The target is the Lin0093 protein.

Target sequence: MILYGVVTYNEVTEWTTDFLTAKKWLENAKQVFYDGELDEDYYVALIKLDVEAFLYDKYDKETDLSDQLHDEAETMKEYCLLLDDDGTYMVKEVAK

Starting binder: PRRSRRRAFRSRAEADAEIRRLIRELRARGTPRALFLARVFERMHETGGISSDEAYDRLMDLL

This is the structural model for those sequences.
């Protein structure tokens, strides 16, 4: 089973099994950047998790599972707000 | 493993109750995998990230 997650501020905020739904949520999350309060540390990502390949046995019970997912899940797309030369924040795709 | 025939829910409330029951059964296993998947299915059910029919089938396969 494949799970798609949308990440904002280092937290997985939404989960879905449907890739097209995940893409829609990613685009909506990018638009909230433009419409909301902007922070240069704010980012949005789409992650992919193979439920059967993920190594649950290495889970540290004191570590937030969401943080571990960021380290171990495949990042498919990542966008950041970067400050342009004119002081305007712009949504830019992070190069791999 | 073979899946059961797709369950036809008669109401939204019936679907919600059955999905929540299956999530509780998964959580009761207490393994890290079961606890994680129970949280994910609960979130997906709340947010519409999965249909009730798919959630039922997937939870039955996990149990």
């Amino acid at each position: 089973m494949i799970l798609y997650g949308v990440v904002t501020y280092n937290e997985v905020t939404e989960w879905t099994t449907d890739f097209l739904t995940a893409k829609k949520w990613l685009e909506n999350a990018k638009q909230v950047f433009y419409d909301g309060e902007l922070d240069e540390d704010y980012y949005v990502a789409l992650i992919k998790l193979d439920v059967e390949a993920f190594l649950y046995d290495k889970y540290d019970k004191e570590t937030d599972l969401s943080d571990q997912l960021h380290d171990e899940a495949e990042t498919m797309k990542e966008y950041c707000l970067l400050l342009d030369d004119d002081g305007t924040y712009m949504v830019k795709e992070v190069a791999k | 493993p073979r899946r059961s025939r797709r369950r036809a829910f008669r109401s939204r409330a019936e679907a919600d109750a059955e999905i929540r029951r299956l999530i509780r059964e998964l959580r009761a296993r207490g393994t890290p995998r079961a606890l994680f998947l129970a949280r994910v299915f609960e979130r997906m059910h709340e947010t519409g990230g999965i249909s009730s029919d798919e959630a039922y089938d997937r939870l039955m396969d996990l149990l």

All structures and binding outcomes described here are computed, not measured.

Could you judge whether R33→M, in the binder's second helix, makes for a better or a worse predicted binder?

Result: A worse one. R33 lies against target Y56, whereas methionine meets target F54, L55 and L65, and the binder docks differently. Trading a charged tip for a greasy one may favor that rival arrangement.

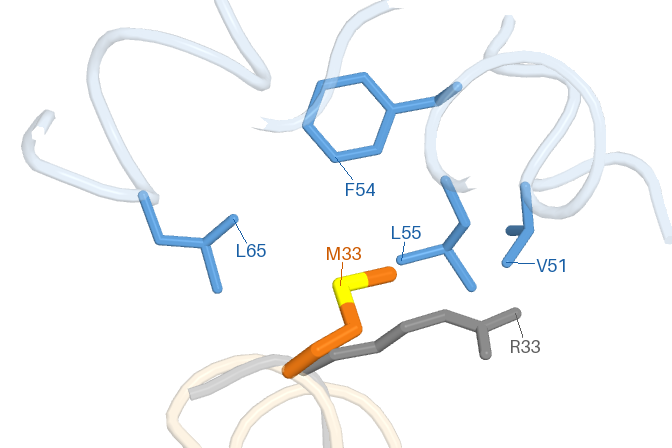
R33→M, with the old binder overlaid on the new pose, the old side chain in gray, the new in orange, and target V51, F54, L55 and L65 in blue. These views use one predicted model apiece and draw its polar contacts as dashes; only those that persist from model to model count as bonds in the text.

Is the M44→A mutant, also in the second helix, predicted to bind less or more avidly than the starting design?

Result: Far less avidly. M44 reaches across target L3, W15, T16 and T17, and with alanine no reliable complex emerges. A lone methyl group probably leaves this patch unfilled.

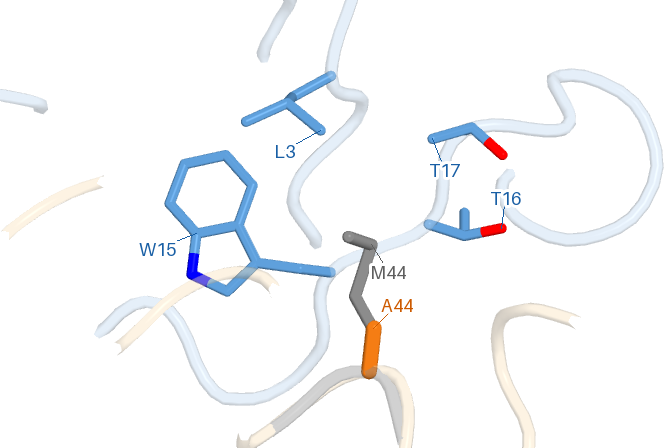
M44→A on the earlier pose, with target L3, W15, T16 and T17.

Would you expect M44→L to be a predicted improvement on the starting design?

Result: Yes, an improvement, and it is carried forward. Leucine keeps target L3 and W15 while letting go of T16 and T17. Elsewhere, binder R39 gains a hydrogen bond to the backbone of target T63, and binder R43 settles against target L65. The shorter, branched side chain may let the helix seat more snugly.

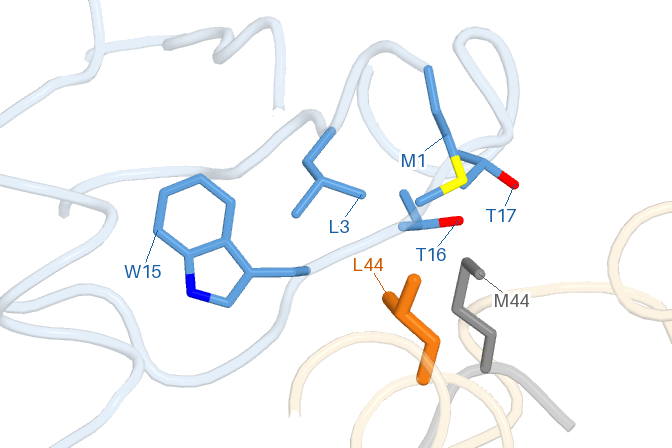
M44→L beside target M1, L3, W15, T16 and T17.

Does the L44→W mutant retain less predicted affinity than the best design so far?

Result: Yes, far less. Leucine nestles against target L3 and W15, but the tryptophan mutant cannot be placed with confidence. Taken with alanine, this suggests a site that needs filling yet has limited room.

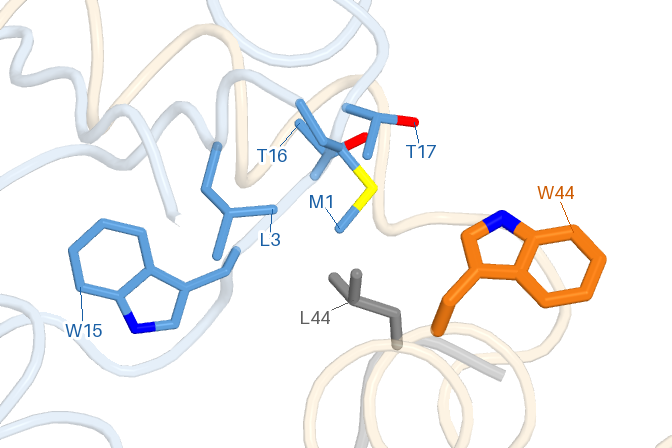
L44→W on the earlier pose, with target M1, L3, W15, T16 and T17.

Does R39→W, in the second helix, make the modelled binder stickier?

Result: No, much less sticky. R39 hydrogen-bonds to target Y59 and the backbone of T63, and rests on Y59 and L65. With tryptophan there is no dependable binding arrangement, perhaps because the rigid rings cannot fit where a flexible chain does.

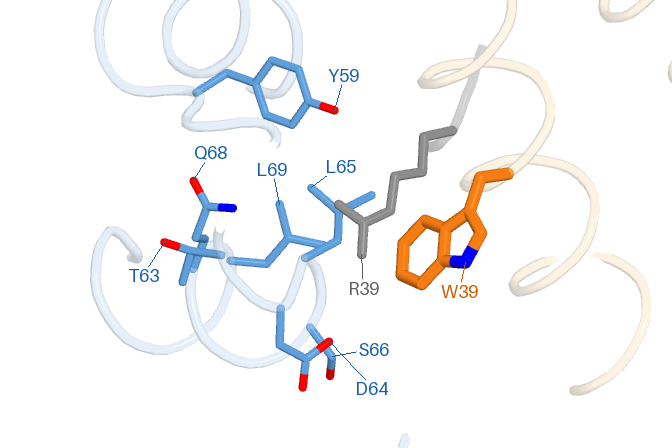
R39→W among target Y59, T63, L65 and their neighbors.

How is predicted binding affected by E14→D in the binder's first helix?

Result: Hardly at all, so glutamate stays. Neither residue keeps a lasting contact with the target, and both carry the same charge.

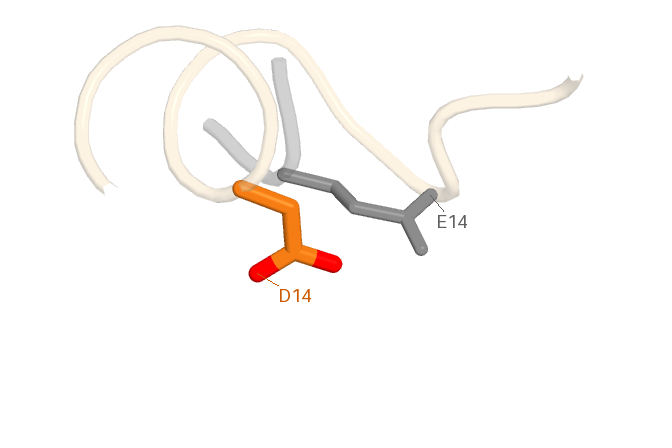
Binder E14→D, with no target residue near enough to draw.

Do P1→S, at the binder's N-terminus, and R43→M, in its second helix, together give a better or a worse predicted binder?

Result: A better one, and both changes are kept. Position 1 makes no steady contact before or after. Methionine gives up arginine's hydrogen bond to the backbone of target T13, keeps target L65 and adds W15, while binder R39 gains a hydrogen bond to the backbone of target K61. The added nonpolar packing may help, but neither change is tested alone.

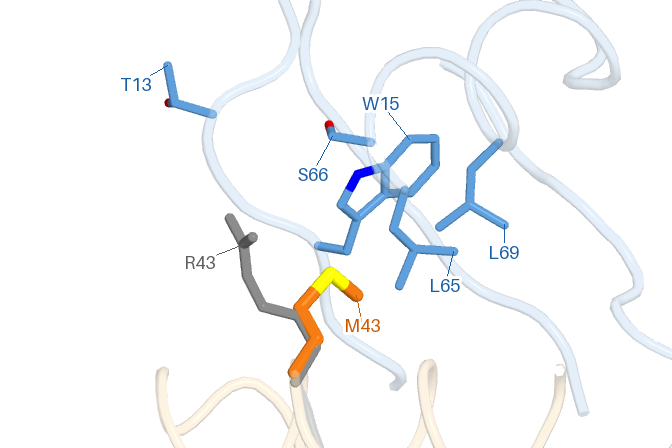
R43→M beside target T13, W15, L65, S66 and L69.

Is the G49→L mutant, changed in the loop after the second helix, expected to bind less or more avidly than the best design so far?

Result: Far less avidly. The backbone of G49 hydrogen-bonds to target T16 and to the backbone of T17. In the mutant the binder sits differently, with leucine against target W15, L65 and L69. Having no side chain probably lets glycine bring the backbones close.

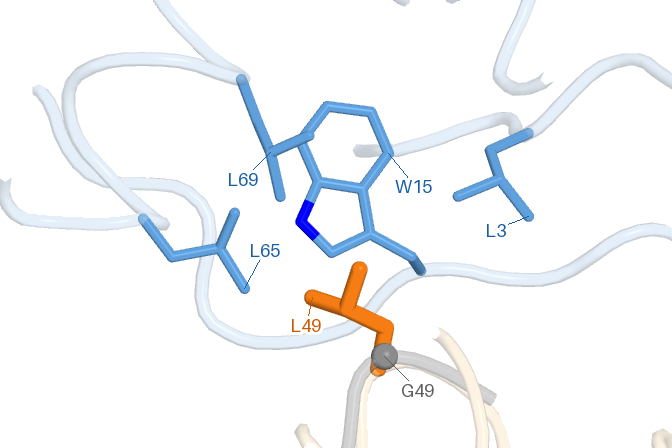
G49→L, the old binder overlaid on the new pose, with target L3, W15, L65 and L69.

Would you say M43→Y is predicted to improve on the best design so far?

Result: No, it is roughly equal, and methionine stays. Tyrosine covers the same target residues, W15 and L65, and adds a hydrogen bond to the backbone of T13. That bond brings no evident gain, possibly because it only replaces one with water.

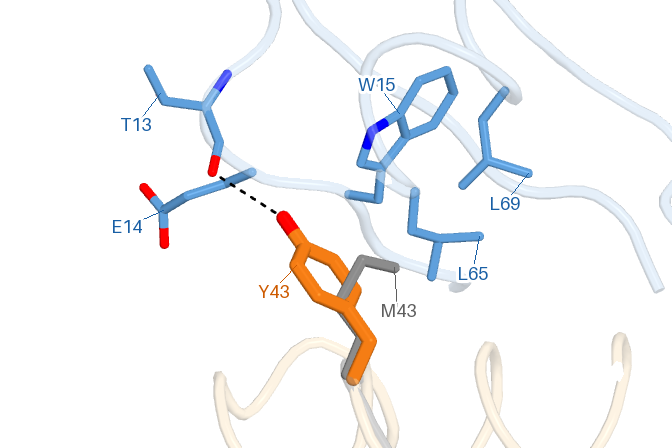
M43→Y beside target T13, E14, W15, L65 and L69.

Does the R33→K mutant retain less computed affinity than the best design so far?

Result: No, about the same, and it is not adopted. Lysine leans on target Y56 as arginine does, and binder F36 picks up target L65. Unlike the earlier methionine, lysine preserves the positive charge, which may be what matters here.

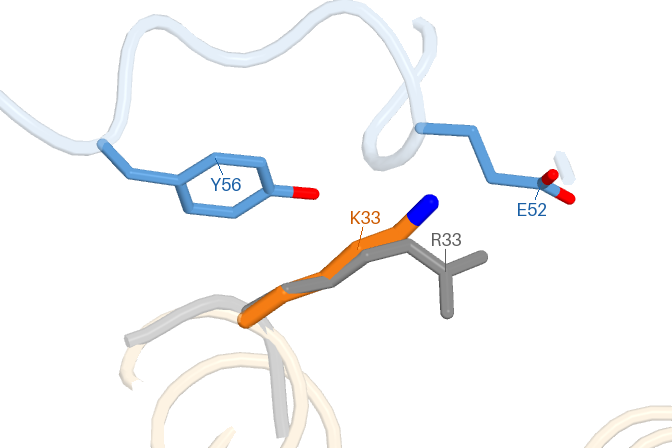
R33→K beside target E52 and Y56.

Do R39→K and F41→Y, both in the second helix, make the modelled binder stickier?

Result: No, about equally sticky, and neither is kept. Lysine still lies on target Y59 and L65 but loses arginine's hydrogen bonds, while tyrosine covers target M1 as phenylalanine does. Binder R33 gains a salt bridge to target E52, and binder F36 reaches target L65. Either gains offset losses or those hydrogen bonds are worth little.

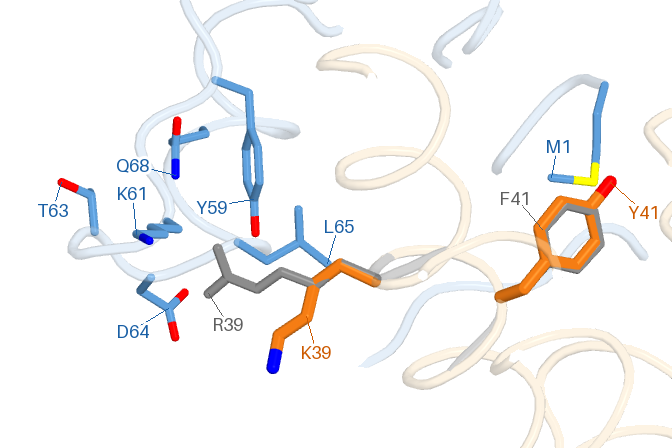
R39→K and F41→Y with target M1, Y59, K61, T63 and L65.

How is predicted binding affected by M43→R together with E54→F in the binder's third helix?

Result: Very negatively. Beforehand, M43 touches target W15 and L65, and E54 rests on and hydrogen-bonds to target T17. The mutant yields no trustworthy complex, so its contacts cannot show which change is responsible.

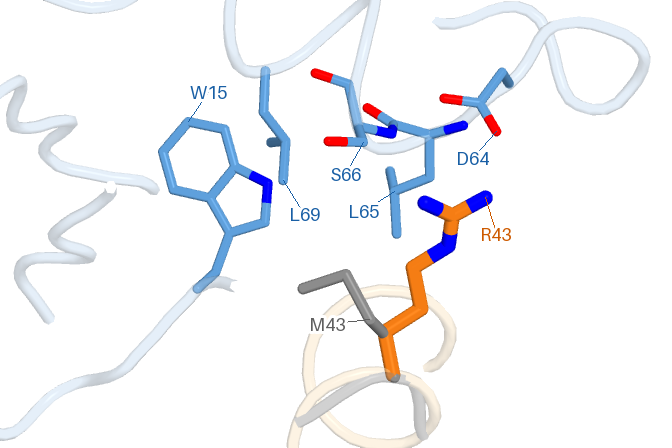
M43→R on the earlier pose, with target W15, D64, L65, S66 and L69.

Could you judge whether V40→L in the second helix and R58→D in the third make a better or a worse predicted binder?

Result: A worse one. Position 40 moves from target L65 to L3 and V51, while position 58 stays on target M1. Binder F36 gains target L65 and binder L62 gains target E52, but binder L37 loses target V51. The larger leucine may crowd out L37, though the charge reversal at 58 could also be responsible.

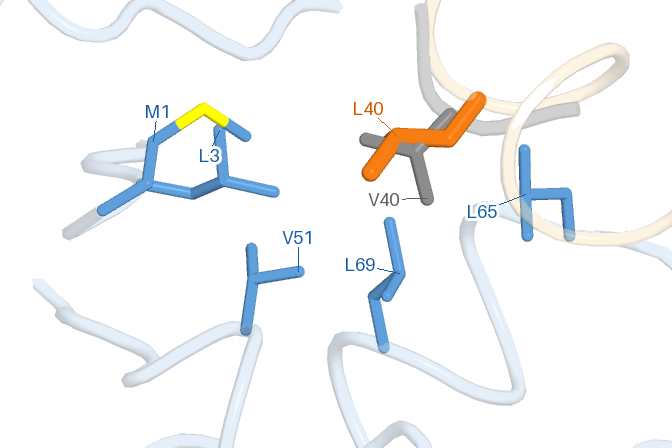
V40→L among target M1, L3, V51, L65 and L69.

Is a mutant with L44→V and G49→N predicted to bind less or more avidly than the best design so far?

Result: Far less avidly. The binder shifts, and position 44 leaves target L3 and W15 for M1, V51, E52 and L55. Position 49 loses its hydrogen bonds to target T16 and T17 and only grazes Y56. Binder V40 gains target L3, but binder R33, F36 and L37 lose target Y56, L69 and V51, respectively. Both changed positions have already looked sensitive, so either could drive the shift.

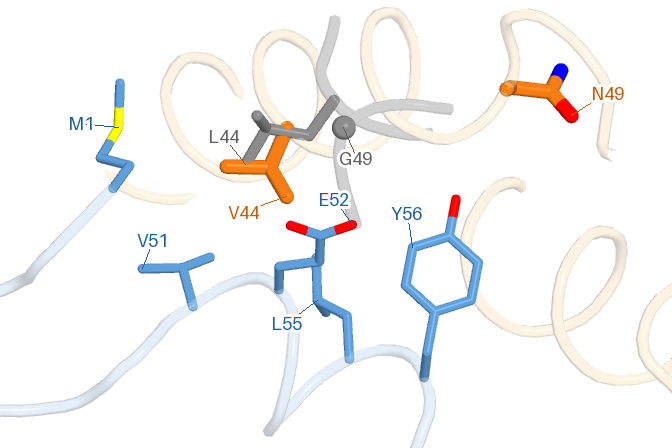
L44→V and G49→N, the old binder overlaid on the new pose, with target M1, V51, E52, L55 and Y56.

Would you expect R39→D to be a predicted improvement on the best design so far?

Result: Yes, an improvement, and it is carried forward. Aspartate still touches and hydrogen-bonds to target Y59, but drops L65 and the backbone bonds to K61 and T63. Binder R33 gains a salt bridge to target E52, and binder V40 gains target L3. A short polar residue may satisfy Y59 while letting the rest of the helix settle better.

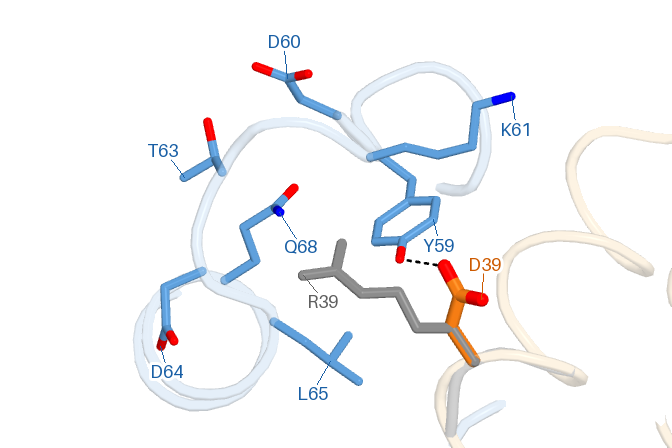
R39→D among target Y59, K61, T63, L65 and their neighbors.

Does a mutant with only binder E54→F retain less predicted affinity than the best design so far?

Result: No, about the same, and glutamate stays. Phenylalanine trades the hydrogen bond to target T17 for packing against M1 and T17. This points to M43→R, or the combination, as the trouble in the earlier pair, although position 39 has changed since then.

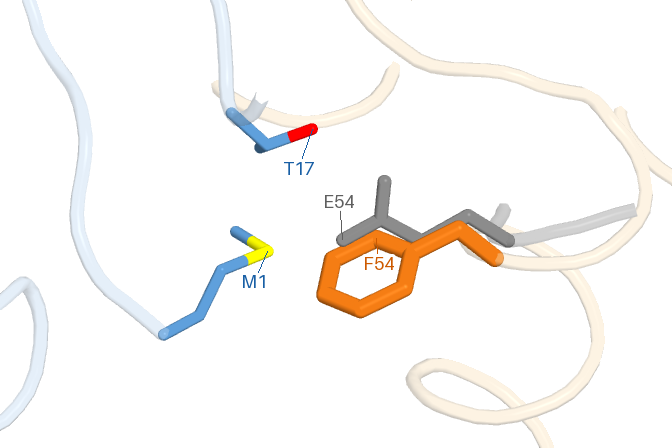
Binder E54→F beside target M1 and T17.

Do F36→V and L44→F, both in the second helix, make the modelled binder stickier?

Result: No, much less sticky. F36 sits among target F54, Y56, Y59, L65 and L69, and L44 against target L3 and W15, but the mutant finds no convincing way to dock. Valine may underfill one site and phenylalanine overfill the other, though their effects cannot be separated.

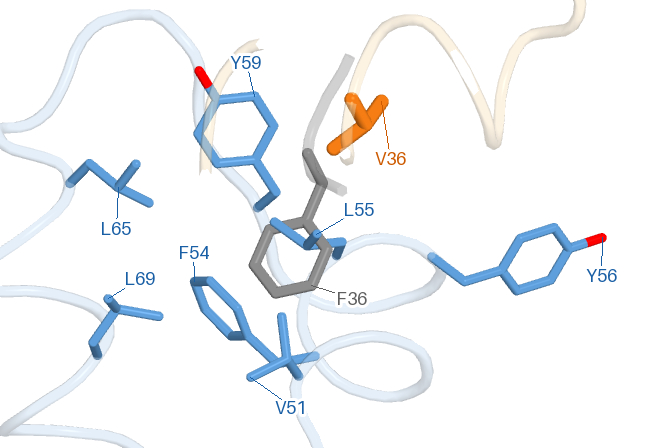
F36→V among target F54, Y56, Y59, L65, L69 and their neighbors.

The best design overall carries P1→S, R39→D, R43→M and M44→L. It is predicted to bind far better than the start, with a confidently modelled interface.

Final binder: SRRSRRRAFRSRAEADAEIRRLIRELRARGTPRALFLADVFEMLHETGGISSDEAYDRLMDLL

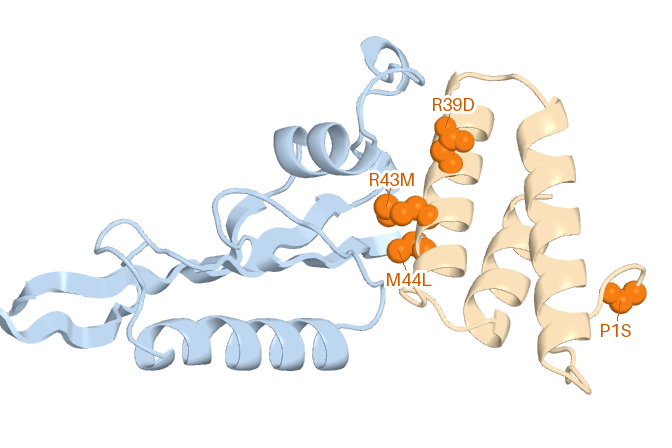
The final complex, with the target pale blue, the binder pale orange and side chains that differ from the start as orange spheres.

Against this target, the predictions favor a binder whose second helix presents a closely fitted nonpolar face. Binder F36 occupies the target's aromatic and leucine cluster, while binder L37, V40 and F41 cover target V51, L3, L65 and M1. Leucine is the best residue tried at binder position 44, and methionine or tyrosine suits position 43 against target W15 and L65.

Around that face, they favor arginine or lysine at binder position 33 beside target Y56, aspartate at 39 bonded to target Y59, and glycine at 49 alongside target T16 and T17. Binder positions 14 and 54 tolerate the single changes tried. The predictions disfavor alanine or tryptophan at 44, tryptophan at 39, methionine at 33 and leucine at 49. Shrinking F36, enlarging V40 or reversing the charge of R58 also looks risky, though that evidence comes only from paired changes.